Client: The target is a bacterial putative gamma-glutamylcyclotransferase: MADPAAPSPESGEDADALFVYGSLMCADIFERVSGVPARLEPAELPGYRRWSVRGEDYPAIVPDPPAVVAGRLVRALPAAAWPRLDRFEGELYRRCSVRVQLPGGRALPAQAYVLDPAERHRLDAPHWSFEAFLDGGKQRFLARYGGFADEAQPSSRQARPNT

The starting minibinder is: DIQREILRELKKRFSREDLEFVARMNAQGKRPHDLIKDPRYKKLSDEMKEVVNEVYRRNGIPPGPISIQIEKDGDDFKVGVYPPSA

A model of the two together, with the target as the first chain:
Amino acid sequence: MADPAAPSPESGEDADALFVYGSLMCADIFERVSGVPARLEPAELPGYRRWSVRGEDYPAIVPDPPAVVAGRLVRALPAAAWPRLDRFEGELYRRCSVRVQLPGGRALPAQAYVLDPAERHRLDAPHWSFEAFLDGGKQRFLARYGGFADEAQPSSRQARPNT
Amino acid sequence: DIQREILRELKKRFSREDLEFVARMNAQGKRPHDLIKDPRYKKLSDEMKEVVNEVYRRNGIPPGPISIQIEKDGDDFKVGVYPPSA
């Protein structure tokens, strides 16, 4: 195996799996963003550490060879999902080729959204709680989520798929 | 609603030509980091994000990192605003 601490955004560009570790672990958010049903499998990403982002309810990961991020894997994403995911994640992250580990030890190539090195100054603490996100951060996050004008936020308008 | 307020403010602050340019760039399907290599796009995108965050402040929504998508909608435009999430 190549050095897991050396990110290589262009290696493994044909992987059709996504490792998620923040808000996208919420099935409703994932489905809204990507346009496909969420089939979230337990997975780990060695060689990275998950951090909180200052003033925000979502996390980021950066390379950290001794660390491991616990998250989820979504496999077999259709080609149409990737532009939606890239648009959603914007410029804060870069989509990178990584290798994830499944329960039982199997390793698979995947993509992950890794904090752009230019944005490292935004990191706050070397931990982030999904449970705390579910308890309050998710609603604050969704207050800033506004698709096109005909896709209202779920808390304020007529039903979308999450109803 | 806030989405309508955002679009009104963008149409007030930016020319139709600039909005159409951003819409064409957004329609290319490129990764955000490839789009910002175009200096005109980067400048307009940054300015539009500032406008959205001003609208958020007026409505009691904390400002922060966002991405913006503009699409043409007949003779008008649609705007999408997305907080990052990973």

Consultant: All structures and binding effects here are model predictions, so experiments might show otherwise.

Client: Binder Pro83 rests against target Phe141, Arg144 and Tyr145, while binder Ala86 bonds to target Tyr21, Gly22 and Glu89. Does p.Pro83Tyr with p.Ala86Asp improve recognition?

Consultant: No, predicted recognition worsens. Tyr83 keeps only Arg144, and the new aspartate finds backbone hydrogen bonds but sits near the target's negative Glu89. Either mutation could be responsible.

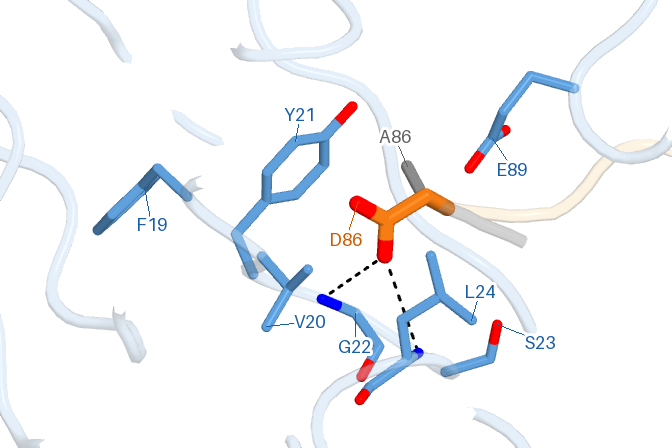
Binder p.Ala86Asp near target Tyr21, Gly22, Leu24 and Glu89, with the old side chain gray, the new one orange and target residues blue. These views use one predicted model apiece and draw its polar contacts as dashes; the text goes by what most predictions agree on, which may be fewer bonds.

Client: Binder Lys78 lies against target Phe148. Can p.Lys78Arg be regarded as beneficial?

Consultant: No, it is predicted to be inconsequential. Arginine keeps that contact and forms a salt bridge with target Asp150, perhaps too exposed to water to add much.

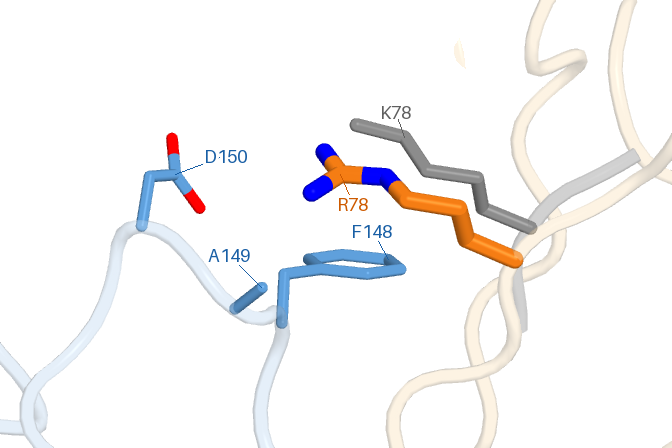
Binder p.Lys78Arg beside target Phe148 and Asp150.

Client: Binder Glu71 also touches target Phe148. Does p.Glu71Lys hurt or help binding?

Consultant: Neither, in the model. Lysine retains Phe148 and pairs with target Asp150, so this position seems to accept either charge.

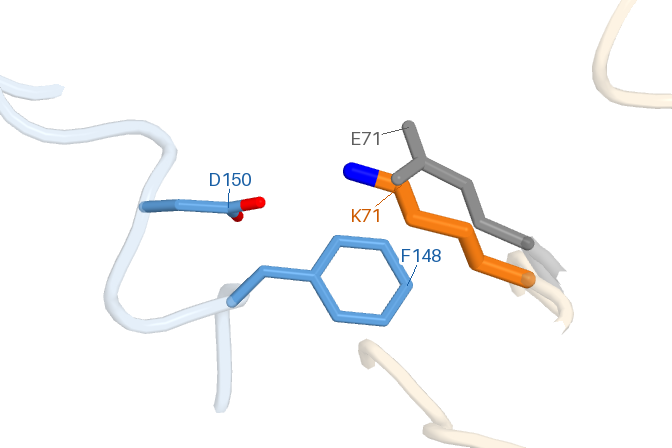
Binder p.Glu71Lys with target Phe148 and Asp150.

Client: Binder Val81 makes a backbone hydrogen bond with target Gly146. How does p.Val81Ile change affinity?

Consultant: It probably leaves predicted affinity unchanged. The backbone bonding extends to target Gly147, but the larger side chain finds no new partner.

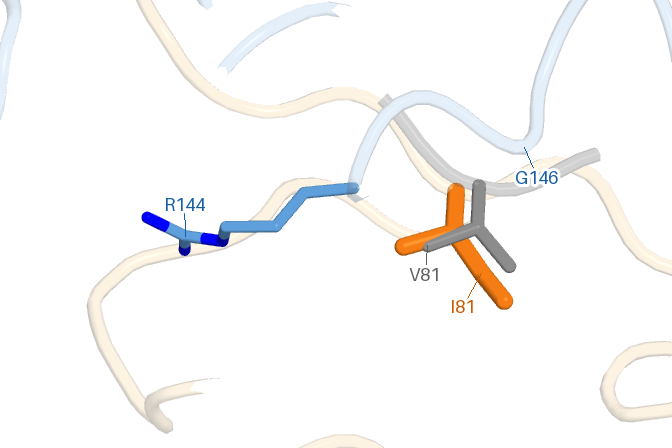
Binder p.Val81Ile near target Arg144 and Gly146.

Client: Binder His33 touches target Arg94 and hydrogen-bonds to Asp116 and the backbone of Glu91 and Tyr93. Tell me whether p.His33Asp improves affinity.

Consultant: No, predicted affinity drops. Aspartate makes no lasting contact, probably being too short and poorly suited to acidic neighbors. The starting design remains the current lead.

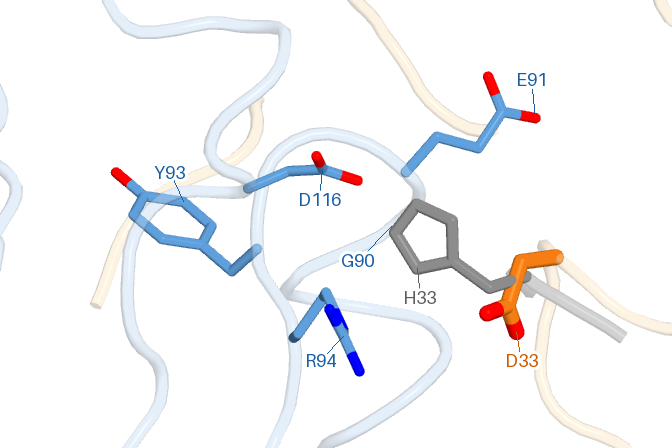
Binder p.His33Asp facing target Glu91, Tyr93, Arg94 and Asp116.

Client: Binder Pro62 grazes target Arg144, Pro65 touches Glu56, Gly80 skims Gly146 through Phe148, and Val81 bonds to Gly146. Do p.Pro62Asp, p.Pro65Gln, p.Gly80Ala and p.Val81Thr together improve recognition?

Consultant: Yes, predicted recognition improves, and this variant becomes the current lead. Gln65's backbone bonds to target Glu56 and Arg144, Ala80 nestles against Gly147 and Phe148, and Thr81 adds a bond to Arg144's backbone. Asp62 stays peripheral. Removing proline frees a backbone NH and threonine supplies a hydroxyl, which may help, but no mutation can be credited alone.

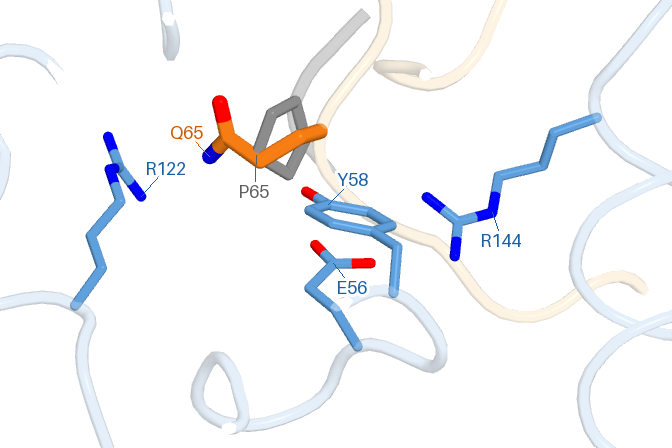
Binder p.Pro65Gln among target Glu56, Tyr58, Arg122 and Arg144.

Client: Binder Gly64 skims target Glu56 and Arg144, Ile66 touches Arg144, Thr81 bonds to Arg144 and Gly146, and Tyr82 lies against Phe88 and Tyr145. Are p.Gly64His, p.Ile66Trp, p.Thr81Asn and p.Tyr82Arg beneficial together?

Consultant: No, they are predicted to be severely detrimental. The model cannot place this binder reliably, so its contacts are unknown. Added bulk or the loss of Tyr82's ring might be responsible.

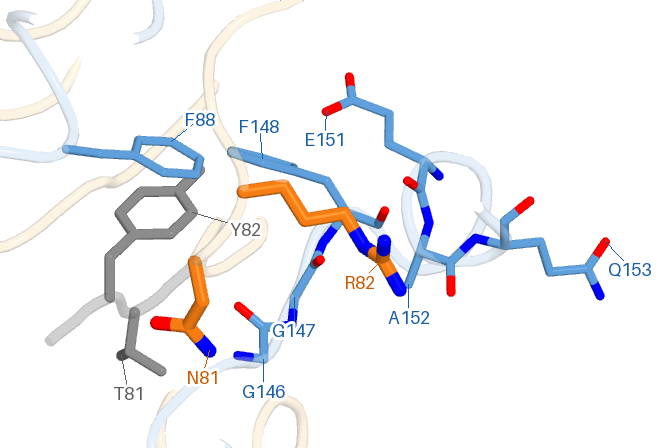
Binder p.Tyr82Arg and p.Thr81Asn, overlaid on the earlier pose, near target Phe88 and Gly146 through Phe148.

Client: Binder Gln69 touches target Arg87 and Phe148, while Ser85 meets Leu24 and bonds to Phe88 and Tyr145. Does p.Gln69Asn with p.Ser85Gly hurt or help?

Consultant: It helps predicted binding, and both mutations join the current lead. Asn69 keeps the same partners, while Gly85 bonds through its backbone to target Ser23 and Glu89. Glycine's flexibility may let the binder's tail settle there, though its effect is not isolated.

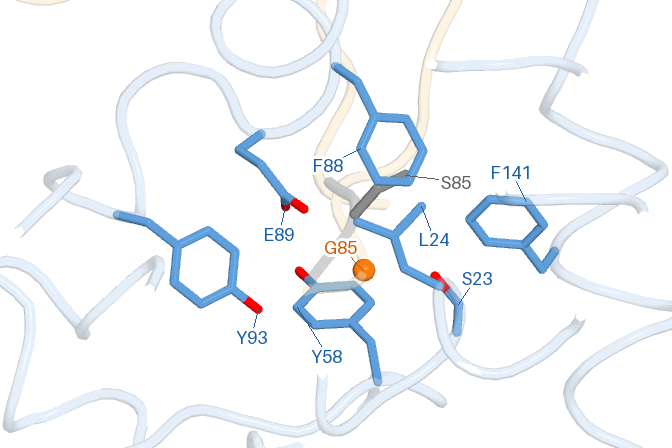
Binder p.Ser85Gly among target Ser23, Leu24, Phe88 and Glu89.

Client: Binder Gln3 touches target Gly146 and Gly147, hydrogen-bonding to the former's backbone. How does p.Gln3Leu change affinity?

Consultant: It probably lowers it, according to the model. Leucine still touches Gly146 but cannot make that bond, suggesting that this exposed backbone prefers a polar partner.

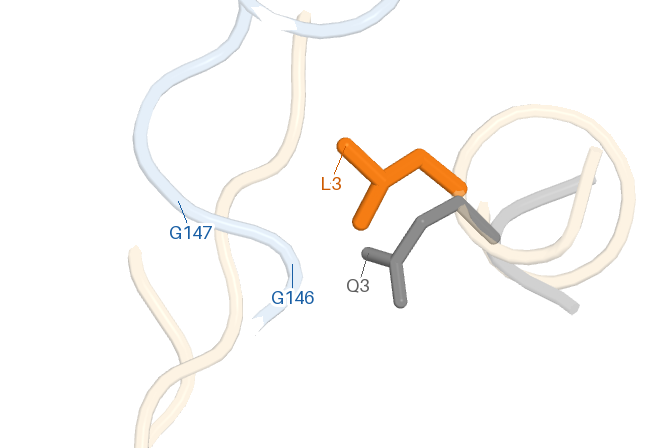
Binder p.Gln3Leu beside target Gly146 and Gly147.

Client: Binder Leu35 has no stable partner, Ile61 touches target Ala143 and Arg144, Lys78 meets Phe148, and Ala86 bonds to Tyr21, Gly22 and Glu89. Do p.Leu35Ala, p.Ile61Leu, p.Lys78Asn and p.Ala86Thr together improve affinity?

Consultant: No, predicted affinity drops sharply. Ala35 stays out of contact, Leu61 only grazes target Ala143, and Asn78 adds a bond to Ala149. Thr86 trades alanine's bonds for others to target Ser23 and Pro59. A poorer fit at binder position 61 or 86 is plausible, but the causes cannot be separated.

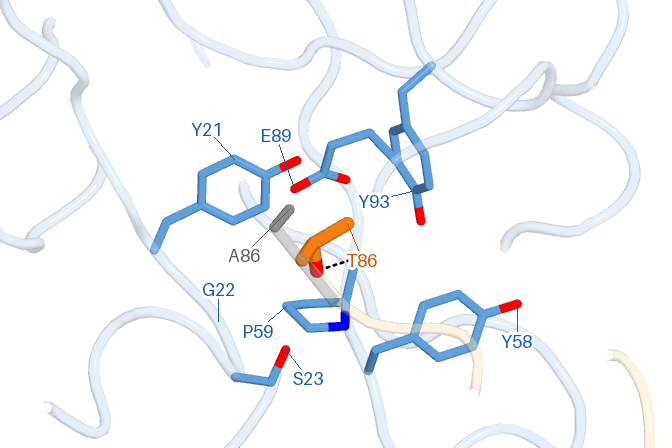
Binder p.Ala86Thr among target Tyr21, Ser23, Pro59 and Tyr93.

Client: Binder Pro83 sits against target Phe141, Arg144 and Tyr145. Does p.Pro83Lys improve recognition?

Consultant: No, predicted recognition is much worse. Lysine gains a salt bridge with target Glu56, but leaves both aromatic rings and brings positive charge near Arg144. Proline's compact, rigid ring probably fits this spot better.

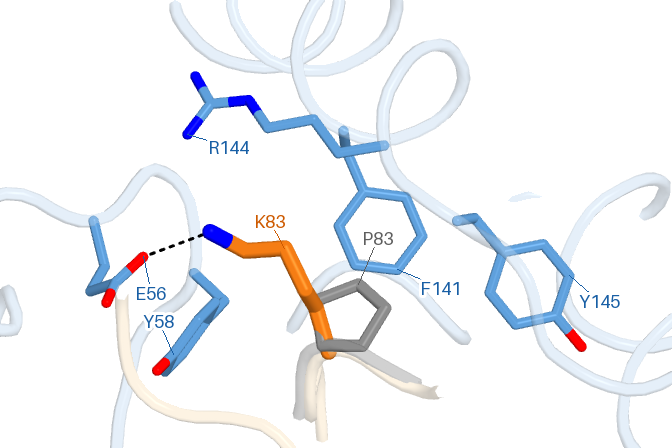
Binder p.Pro83Lys near target Glu56, Phe141, Arg144 and Tyr145.

Client: Binder Ile36 leans on target Glu91. Is p.Ile36Thr beneficial?

Consultant: No, it is strongly detrimental in the prediction, although threonine keeps the contact and adds a hydrogen bond to Glu91. Those contacts do not explain the loss. Isoleucine's nonpolar bulk may support the surrounding interface.

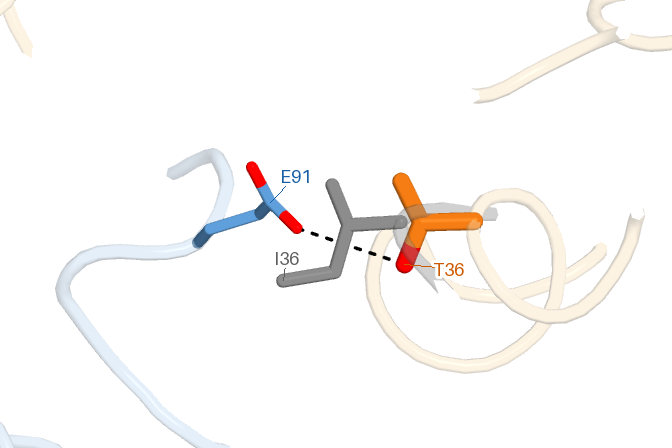
Binder p.Ile36Thr beside target Glu91.

Client: Binder Tyr56 lies against target Arg144 and bonds to its backbone, while Val79 skims Gly146 through Phe148. Does p.Tyr56Thr with p.Val79Ile hurt or help?

Consultant: It hurts predicted binding greatly. The binder adopts a different pose, and neither new residue holds a contact. Threonine probably lacks tyrosine's reach, though Ile79 may contribute too.

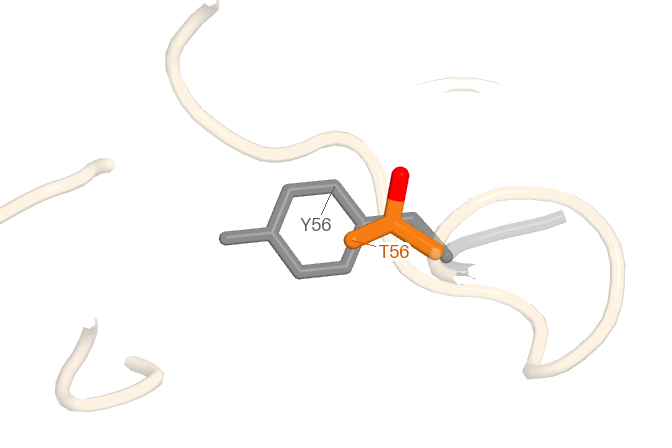
Binder p.Tyr56Thr, with the earlier binder overlaid on the variant's pose and no target residue near enough to draw.

Client: Binder Ile61 touches target Ala143 and Arg144. How does p.Ile61Trp alone change affinity?

Consultant: It probably lowers it a great deal, the model suggests. Tryptophan finds no stable partner, and binder Tyr56 no longer rests against target Arg144. Since leucine also lost contact here, isoleucine's particular shape seems to matter.

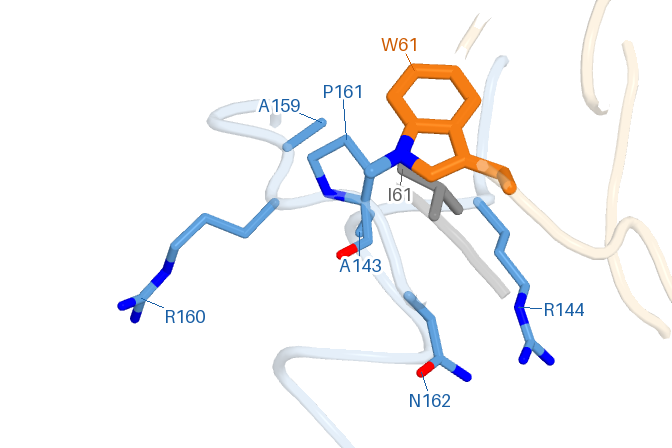
Binder p.Ile61Trp near target Ala143 and Arg144.

Client: Binder Ser67 only brushes target Arg87, Phe88 and Gly90. Tell me whether p.Ser67Asn improves affinity.

Consultant: Yes, predicted affinity improves, making this variant the current lead. Asparagine hydrogen-bonds to the backbone of target Phe88 and Glu89. Its longer amide side chain probably spans a gap that serine could not, at the end of a target helix.

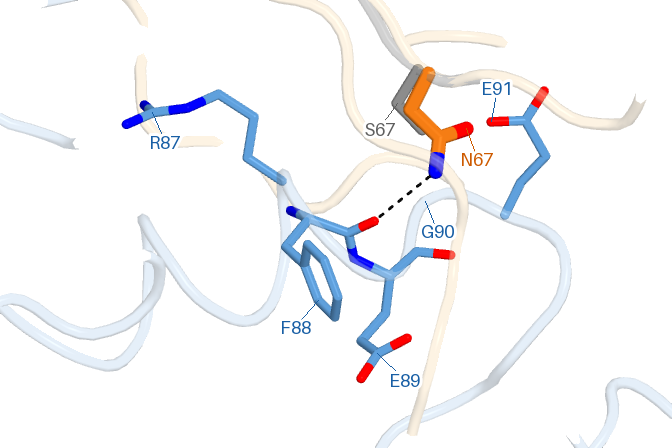
Binder p.Ser67Asn beside target Arg87 through Glu91.

Client: Binder Ile70 has no lasting target contact, and Pro83 still meets target Phe141, Arg144 and Tyr145. Does p.Ile70Val with p.Pro83Ser improve recognition?

Consultant: No, predicted recognition worsens. Val70 stays out of contact. Ser83 keeps Phe141 and bonds to Arg144 but loses Tyr145, as tyrosine and lysine did. That points toward the proline, without clearing Val70.

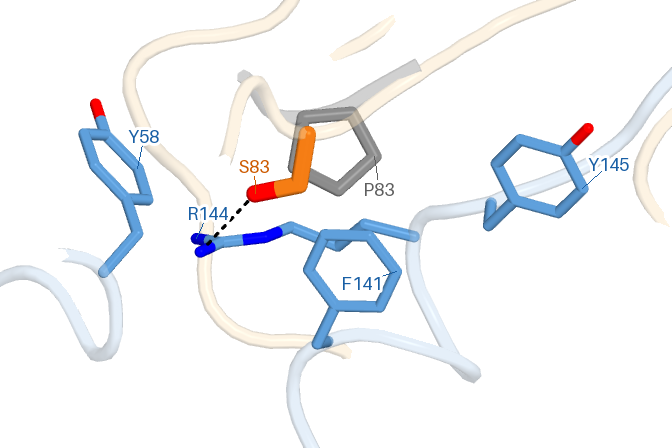
Binder p.Pro83Ser among target Phe141, Arg144 and Tyr145.

Client: Binder Lys78 touches target Phe148, and Gly85 bonds to target Ser23 and Glu89. Is p.Lys78Arg with p.Gly85Asp beneficial?

Consultant: No, the pair is predicted to be highly detrimental. Arg78 loses its contact, while Asp85 bonds to target Ser23 and presses against Tyr58, Phe88 and Phe141. Burying a negative charge near Glu89 is the likelier cause, since p.Lys78Arg alone was neutral in the starting design.

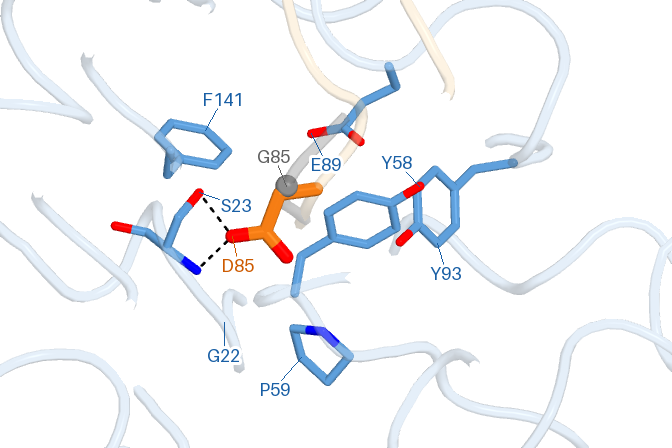
Binder p.Gly85Asp among target Ser23, Tyr58, Glu89 and Phe141.

Client: Binder Gly64 lightly touches target Glu56 and Arg144. Does p.Gly64Arg hurt or help?

Consultant: It hurts predicted binding. Arginine bonds to target Gly55 and pairs with Asp57, but also approaches the positive Arg140 and Arg144. Repulsion or lost loop flexibility may outweigh the gains.

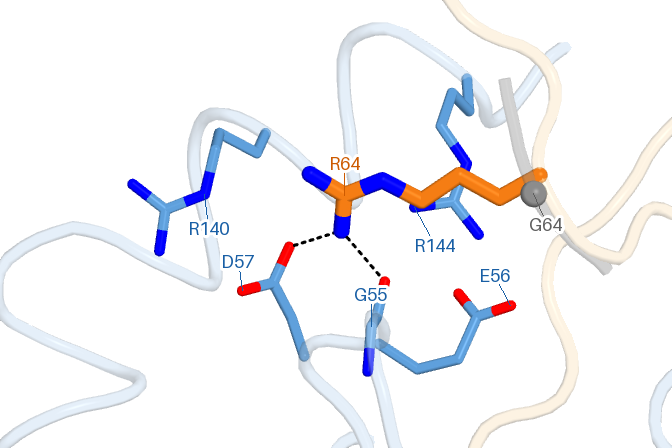
Binder p.Gly64Arg near target Gly55, Asp57, Arg140 and Arg144.

Client: Which design comes out best overall?

Consultant: The current lead, carrying p.Pro62Asp, p.Pro65Gln, p.Ser67Asn, p.Gln69Asn, p.Gly80Ala, p.Val81Thr and p.Ser85Gly. It is predicted to bind far better than the starting design, with a confidently modelled interface.

Its sequence is: DIQREILRELKKRFSREDLEFVARMNAQGKRPHDLIKDPRYKKLSDEMKEVVNEVYRRNGIDPGQININIEKDGDDFKVATYPPGA

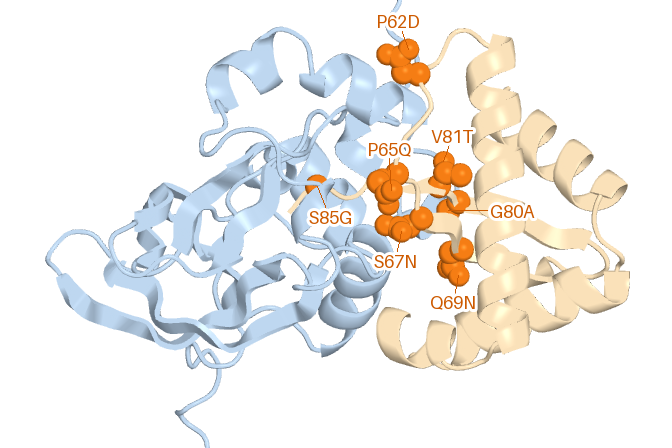
The final complex, with the target pale blue, the binder pale orange and side chains that differ from the start as orange spheres.

Client: What does this target want from a binder?

Consultant: The predictions favor close fit and hydrogen bonds to the target's backbone. Binder Gln3 and Asn67 supply amides for target Gly146 and for Phe88 and Glu89, respectively. Binder Tyr56, Ile61, Gln65 and Thr81 surround target Arg144, combining nonpolar contact with hydrogen bonding, while binder His33 and the nonpolar Ile36 hold the region around target Glu91.

In the binder's tail, the predictions favor Pro83 against target Phe141 and Tyr145. The best design also has aromatic Tyr82 and small, uncharged Gly85 and Ala86, whose backbones bond to target Tyr21 through Ser23 and Glu89, though these choices are not tested singly.

The predictions argue against aspartate at binder position 33, tryptophan at 61 and positive charge at 64 or 83, and less directly against acidic residues at 85 or 86. Binder positions 71 and 78 tolerate some change, but salt bridges from them to target Asp150 bring no predicted gain.